How does a small helical protein grip a surface that offers so many short side chains? The site on this target, a LuxR-family regulatory protein from Actinomycetes, is a patch of helices and loops where alanine, glycine, proline and serine lie among a few aromatic and basic residues. A binder has to cover that mixed surface closely while finding partners for the polar groups it buries.

The target sequence is: MGLKLPLSELDARIIESIAAGERTVHIANKVYLSRQGVEYHVSKLLQRLRVPNRPALIAKVYSMGILSVGTWPPEVCRERLD

The starting design, an 83-residue minibinder, is: DEEEEDFDDIISALAKIVNASKDSEEIILALKALLHYLAGKDNAKDLLSDKTKKELKKVLKKLSKSKNPKIAKIARKVLARIQ

This is the structural model for those sequences.
């Protein structure tokens, strides 16, 4: 099933950064949020995908085809976003 | 100040998905992600814990004999990267 999640561009940027191994403080600077703001968005993503942590989140979005496997750094497949 | 890499944990999570899934497309995508992560680091197999390596090898050996030829082919490629 190719069901899409309602992911924002912000969500996509955070997912790409986590998959690339970027630190939370660096992600926060890139997306103009506090560290706590990034953690909040991550926690909401974990809840929506029913996964317990960041590694499981990344594994899940790869398995759903939301992250493409053809490039490094990882890129969200924008056609899979709403 | 650097956060620990979650490399081992991501590989372990992908292995669990591949092992539990009943959806061939999900398995194929997870296998491709495994290959992607393992190909992206020169010494990737040395970064895996013994536990993760054993878990992954067991699942990949089973899938390398899958009746789905795409699953079997990708599983063999991933297995070669960790042996």

All structures here are computed, and every change in binding is a prediction rather than a measurement.

The binder meets the target with two helices. The first runs past the target's Arg23, Pro55, Ile58 and Ala59, and the second covers its Tyr62, Ser63, Val69 and Trp72. Each candidate is made from the reference, the best design so far, and compared with it. Edits are always to the binder.

With E2V and E26D, predicted binding comes out much weaker than for the starting reference. Glu2 originally lies against the target's Arg23, while Glu26 only grazes its Ser63. Valine removes a negative charge beside the arginine, and aspartate shortens the other side chain. The candidate cannot be placed reliably on the target, so its contacts are unknown and neither edit can be singled out.

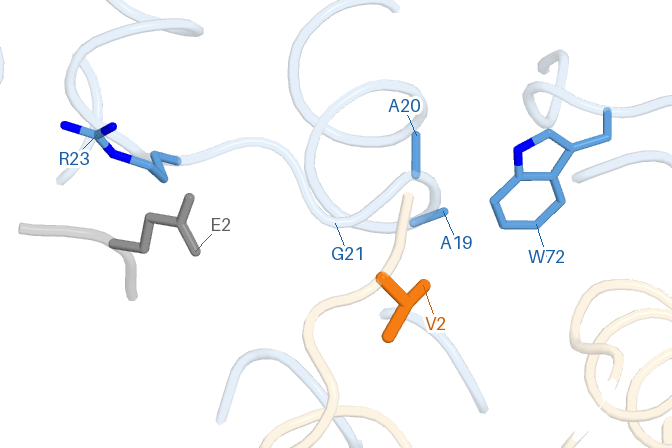
E2V near the target's Arg23, with the candidate laid onto the earlier design's pose; the old side chain is gray, the new one orange and target residues blue. The close-ups each come from a single predicted structure, whose polar contacts are dashed; the description keeps to bonds found in a majority of the models.

The candidate carrying D9I and I10G has a far lower predicted affinity than the reference. Both original residues touch the target's Pro55, and Ile10 also reaches its Ile58. Again no trustworthy complex emerges. Glycine takes away a nonpolar contact and tends to destabilize helices, which could explain the loss, although D9I may contribute.

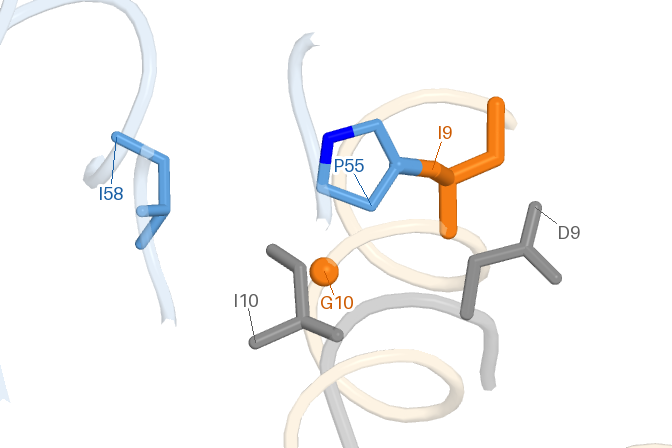
D9I and I10G beside the target's Pro55 and Ile58.

Given A30L, the model expects diminished binding. Ala30, on the second helix, only brushes the target's Ser63. Leucine makes fuller contact with that serine and Tyr62, and the binder's Leu14 also reaches the tyrosine, but its Ile17 and Leu29 both lose Ser63. The larger side chain seems to prop its neighbors away from the surface.

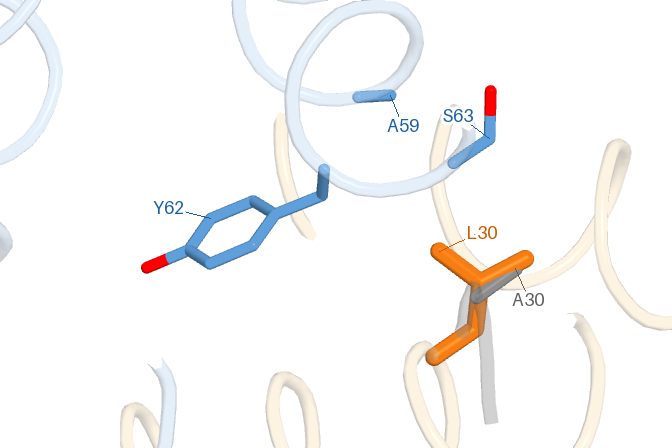
A30L with the target's Ala59, Tyr62 and Ser63.

The binder next receives D6E and E26I, and the predicted outcome is a steep decline. Asp6 rests on the target's Pro55, and glutamate keeps its charge while adding length. Isoleucine replaces the acid near the target's Ser63 with a branched hydrocarbon. The resulting arrangement is too uncertain to show what either edit does.

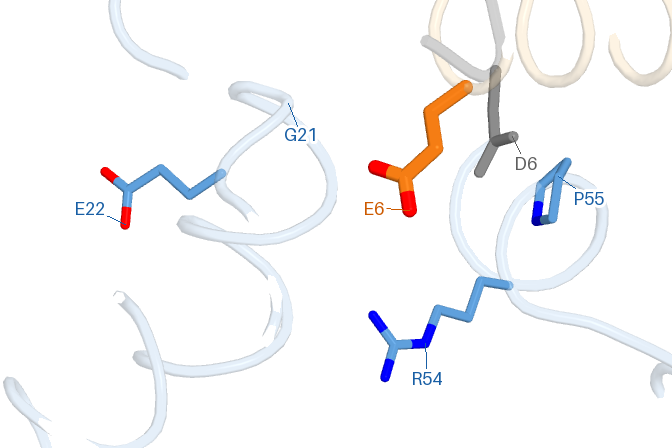
D6E near the target's Gly21, Glu22, Arg54 and Pro55.

E25Q leaves the binder's modelled hold on the target about as it was. Position 25, on the second helix, has no lasting contact with the target as either an acid or an amide, so its charge appears to matter little. The starting design remains the reference.

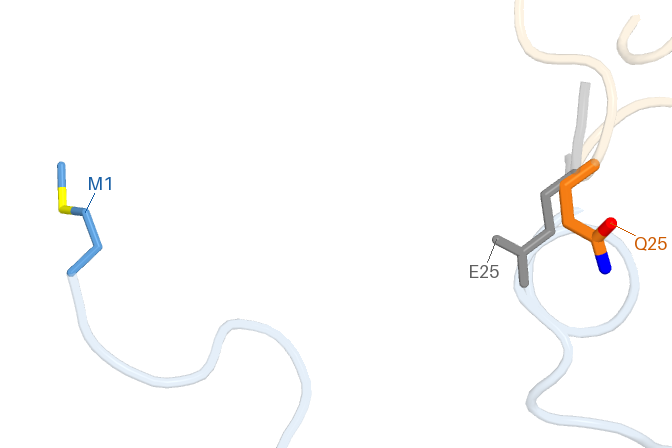
E25Q, shown with the target's Met1.

After E3R and D6F, predicted binding improves. Glu3 had skimmed the target's Arg23 and Asp6 had touched its Pro55, yet neither replacement settles into a steady contact, so the contacts do not explain the gain. The pair makes the binder's very acidic N-terminus less negative and adds an aromatic ring, and either could help. Both edits pass into the new reference.

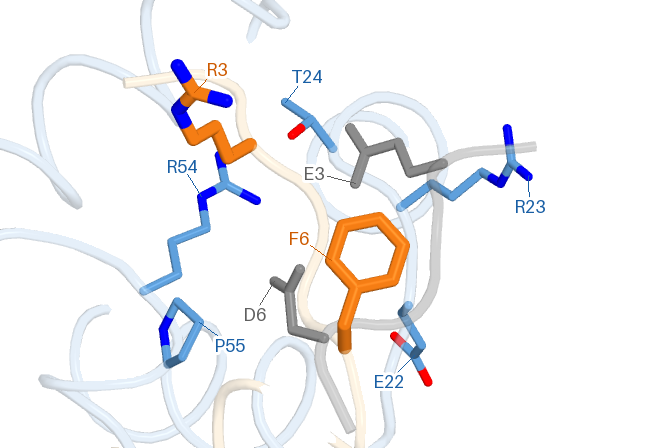
E3R and D6F near the target's Arg23, Arg54 and Pro55.

With L14F and H36K, computed binding comes out about equal to the reference. Phenylalanine keeps Leu14's contact with the target's Ala59 and extends to Tyr62. Lysine keeps His36's contact with the target's Val69, gives up Gly70 and hydrogen bonds to the backbone of Thr71. The binder's Ala13 and Ile17 also pick up the target's Ala56 and Lys60, respectively. These additions bring no net benefit, and neither edit is kept.

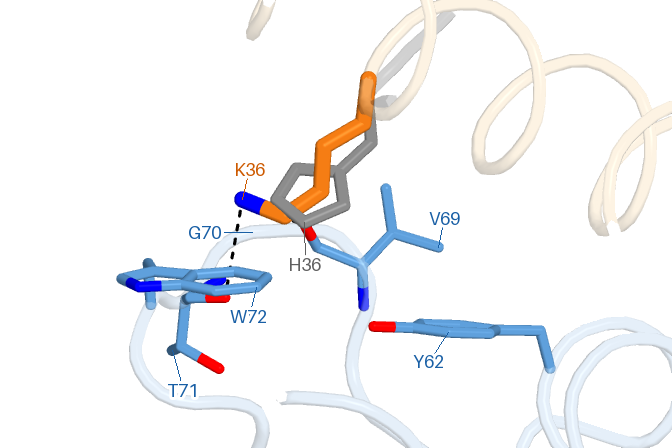
H36K beside the target's Tyr62, Val69, Gly70 and Thr71.

A30L, now made on the reference containing Arg3 and Phe6, gives a far lower predicted affinity. Leucine again presses against the target's Tyr62 and Ser63, and the binder's Ile17 and Leu29 again part from Ser63. Seeing the same trade in two backgrounds strengthens the inference that position 30 has little room.

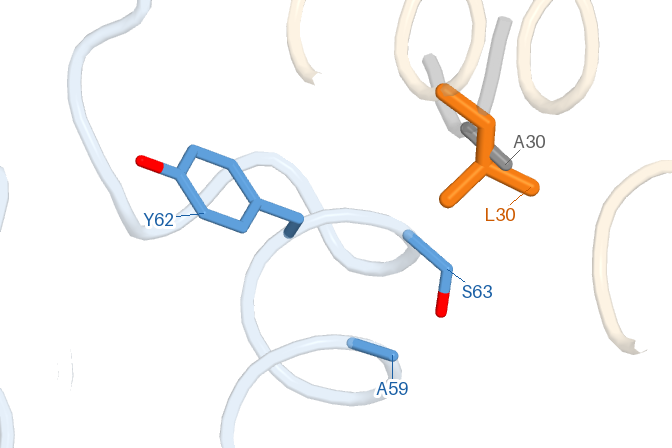
A30L in this background, with the target's Ala59, Tyr62 and Ser63.

Given D1F and A13R, the model expects weaker binding. Position 1 stays clear of the target before and after. Ala13, on the first helix, lightly touches the target's Pro55, Ala56 and Ala59, whereas arginine leans on the first two and leaves Ala59. A long, charged side chain may be a poor match for that nonpolar patch, but the paired edits leave the cause open.

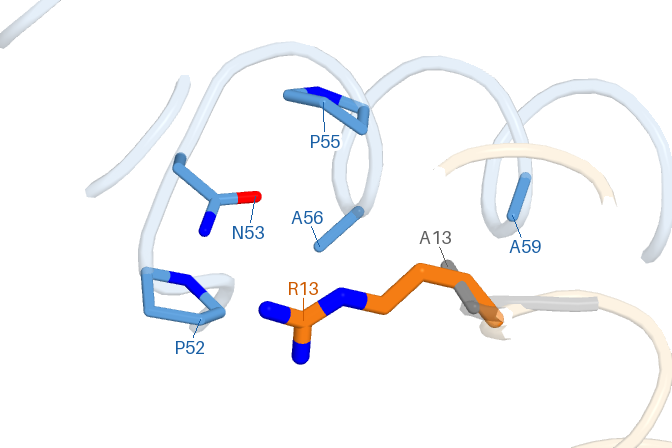
A13R against the target's Pro55, Ala56 and Ala59.

Another candidate combines L29R with D46A, and the predicted result is an improvement. Leu29 simply lies against the target's Ser63. Arginine preserves that contact, reaches Met64 and hydrogen bonds to the Ser63 backbone. This is the end of a target helix, where exposed carbonyls make good partners for a guanidinium group. Position 46 sits in a binder loop and has no stable contact either way. Arg29 offers the more visible explanation, though it is not tested alone, and both edits join the reference.

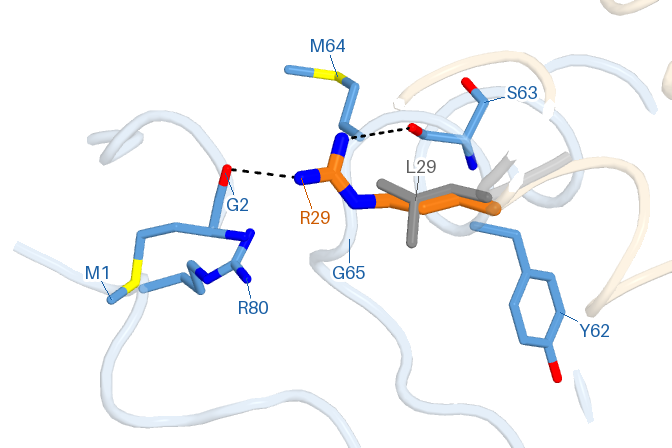
L29R near the target's Ser63, Met64 and Gly65.

A13L leaves the modelled hold looser than the reference's. Like arginine, leucine bears on the target's Pro55 and Ala56 and loses alanine's light touch on Ala59. Since this edit stands alone and adds no charge, size looks like the problem. Alanine may let the first helix lie closer than either larger residue does.

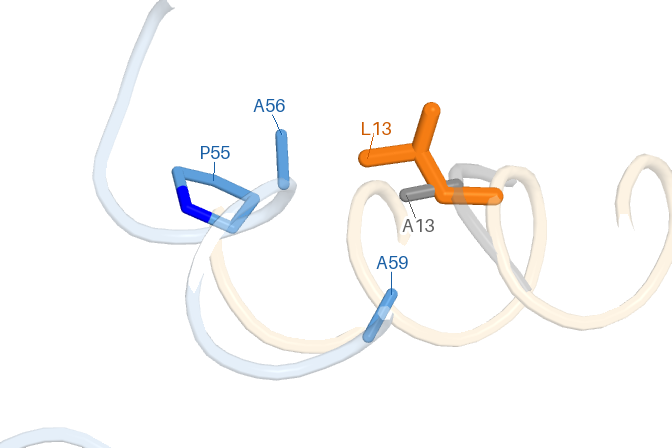
A13L against the target's Pro55, Ala56 and Ala59.

Binding after I10T is predicted to improve. Threonine is branched like isoleucine but smaller, and it still contacts the target's Pro55 and Ile58. Around it, the binder's Phe6 gains the target's Ala19 and Ile58, and His36 gains Gly70. In exchange, the binder's Lys32 leaves Val69 and its Tyr37 loses a hydrogen bond to the Ala19 backbone. Trimming position 10 while keeping its contacts plausibly lets the nearby phenylalanine settle in. This candidate becomes the reference.

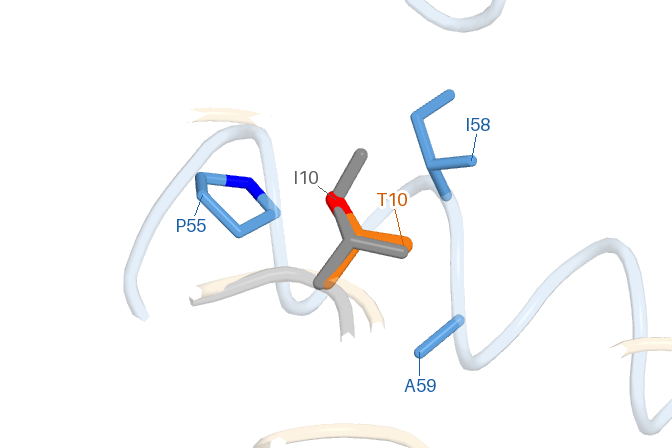
I10T beside the target's Pro55, Ile58 and Ala59.

With E2K and F6T, predicted binding comes out much weaker. In the reference, Glu2 forms a salt bridge with the target's Arg23, and Phe6 nestles among its Ile18, Ala19, Gly21, Arg54, Pro55 and Ile58. Lysine brings a like charge to the arginine and hardly meets it, while threonine at position 6 only grazes Pro55. The binder's Phe7 also loses the target's Ala20 and Trp72, and Thr10 loses Pro55. Either edit could be loosening this end of the helix.

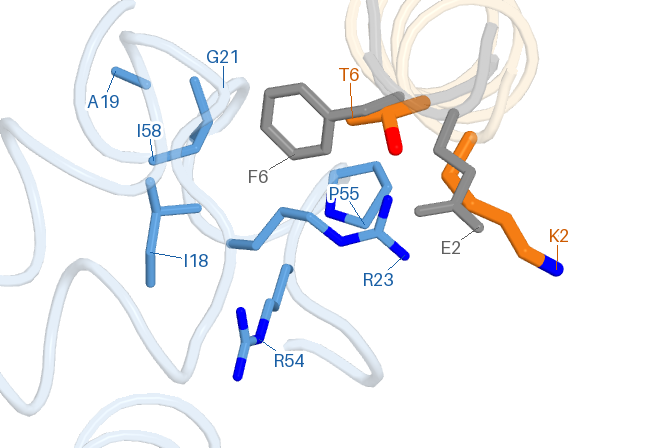
E2K and F6T with the target's Ile18, Arg23, Arg54 and Pro55.

The Y37H candidate has a predicted affinity similar to the reference's. Tyr37, on the second helix, rests against the target's Tyr62, and histidine keeps that contact while adding a hydrogen bond to it. A salt bridge also appears between the binder's Glu26 and the target's Lys60. However, the binder's Phe6 loses Ala19, and its Phe7 loses Ala20 and Trp72. The gains and losses seem to cancel, and tyrosine stays.

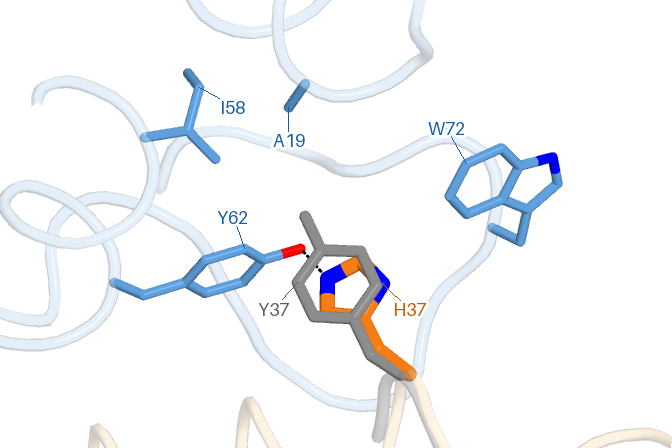
Y37H near the target's Ala19, Tyr62 and Trp72.

Given F6E alone, the model expects diminished binding. Of the target pocket that the ring occupies, glutamate retains only Pro55. The binder's Glu2 loses its salt bridge, and Phe7 again comes away from the target. New contacts from Lys32, His36 and Tyr37 on the binder's second helix do not make up the difference. This isolates the value of Phe6, which probably lies in its broad nonpolar face.

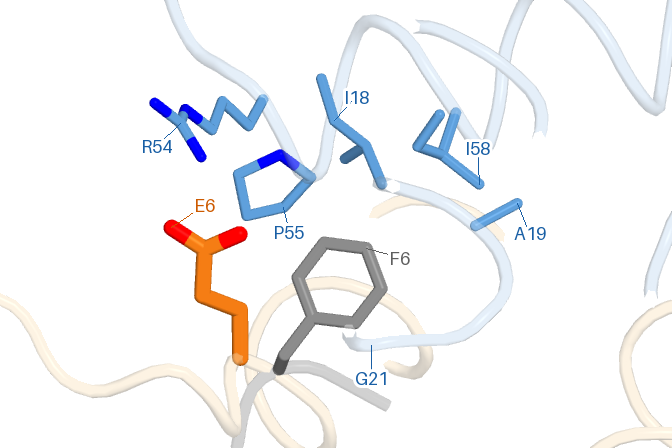
F6E among the target's Ile18, Ala19, Gly21, Arg54, Pro55 and Ile58.

The edit E26K reverses a charge on the second helix, with essentially no change in predicted binding. Glutamate and lysine both lie against the target's Ser63. Elsewhere, the binder's Arg3 and Tyr37 hydrogen bond to the target backbone at Ala20 and Ala19, respectively, and Lys32 regains Val69. The sign of the charge at position 26 appears unimportant here, and the reference is unchanged.

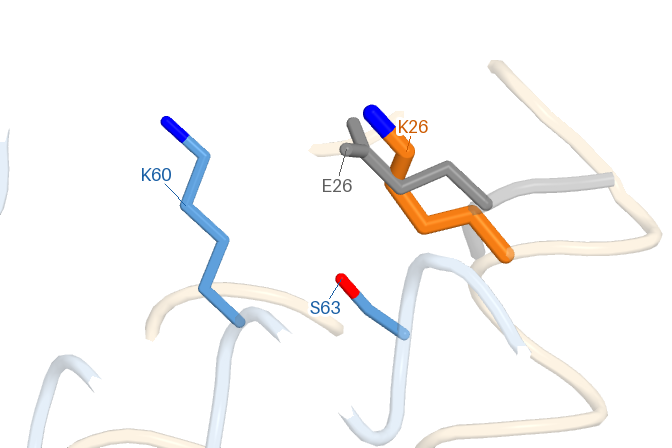
E26K near the target's Lys60 and Ser63.

E2D loosens the binder's modelled hold. Aspartate has glutamate's charge but is one methylene shorter, and the salt bridge with the target's Arg23 dwindles to a glancing contact. The binder's Phe6 and Phe7 lose contacts too, although Lys32 and Tyr37 recover some. Position 2 seems to need reach as well as negative charge, which fits the poor showing of the candidates with valine or lysine there.

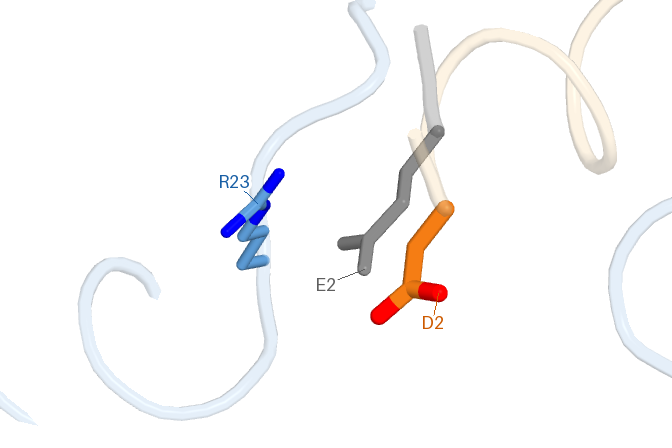
E2D beside the target's Arg23.

Predicted binding after F6E and L14I deteriorates sharply. This time glutamate forms a salt bridge with the target's Arg54, but it abandons the rest of the ring's pocket, and the binder's Phe7 again loses Ala20 and Trp72. Isoleucine keeps Leu14's contact with the target's Ala59. The drop exceeds that of F6E alone, hinting that a β-branched residue at position 14 adds a cost, though its contacts do not show why.

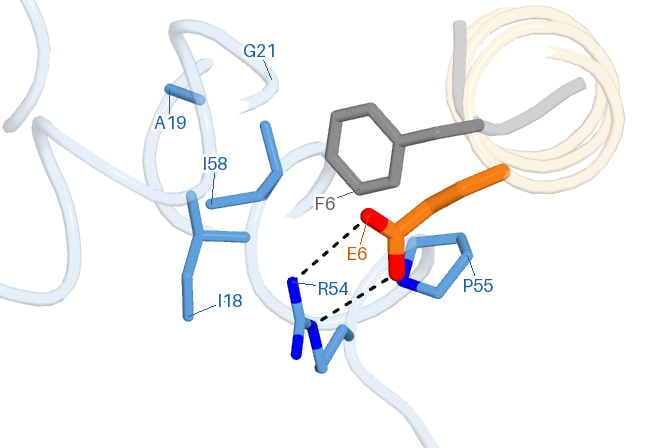
F6E with the target's Ile18, Arg54, Pro55 and Ile58.

With A33G, predicted binding comes out stronger than for the reference. Ala33 sits against the target's Tyr62, whereas glycine only skims Tyr62 and Val69. The binder's Leu14 and His36 now both contact that tyrosine, with His36 also hydrogen bonding to it. Meanwhile Phe6 gives up the target's Ala19 and Ile58, and Phe7 loses Ala20. Glycine usually costs helix stability, but removing the methyl group here seems to let the neighbors close around Tyr62. The edit is kept.

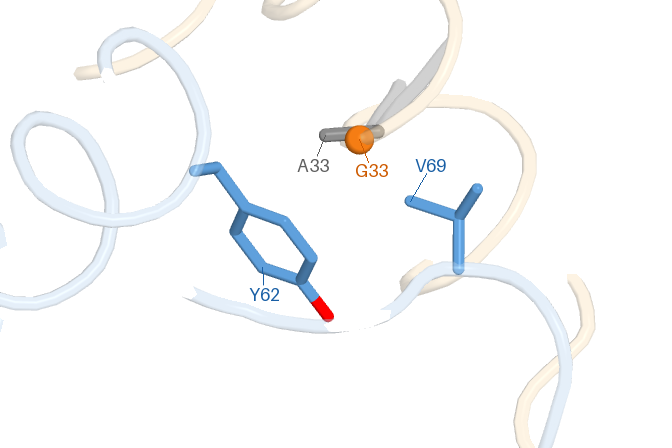
A33G beside the target's Tyr62 and Val69.

That candidate is the best design overall. It carries E3R, D6F, I10T, L29R, A33G and D46A, has a confidently modelled interface, and is predicted to bind far better than the starting design.

Its sequence is: DEREEFFDDTISALAKIVNASKDSEEIIRALKGLLHYLAGKDNAKALLSDKTKKELKKVLKKLSKSKNPKIAKIARKVLARIQ

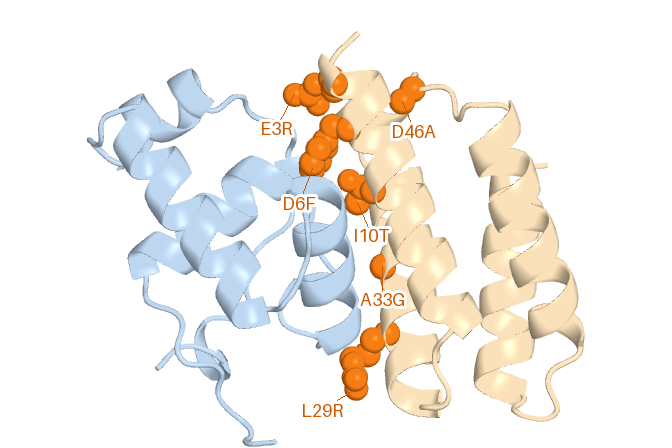
The final complex, with the target pale blue, the binder pale orange and side chains that differ from the start as orange spheres.

On the binder's first helix, the predictions favor a glutamate at position 2, long enough to pair with the target's Arg23, and a phenylalanine at position 6 against its Ile18, Gly21, Arg54 and Pro55. They prefer threonine to isoleucine at position 10, beside the target's Pro55 and Ile58, with nonpolar Leu14 and Ile17 covering its Ala59. Arg3, which hydrogen bonds to the target's Ala20 backbone, belongs to the favored design but is never tested alone.

On the second helix, they favor glycine at position 33, with His36 and Tyr37 gathered around the target's Tyr62 and Trp72. Arginine at position 29 appears to suit the exposed backbone of the target's Ser63, while positions 25 and 26 tolerate the single charge changes tried. The predictions argue against a shorter or non-acidic residue at position 2, a polar replacement for Phe6, and anything bulky in place of Ala13 or Ala30. This target seems to want long or large side chains at a few anchor points, and small ones wherever the binder's helices pass close to its surface.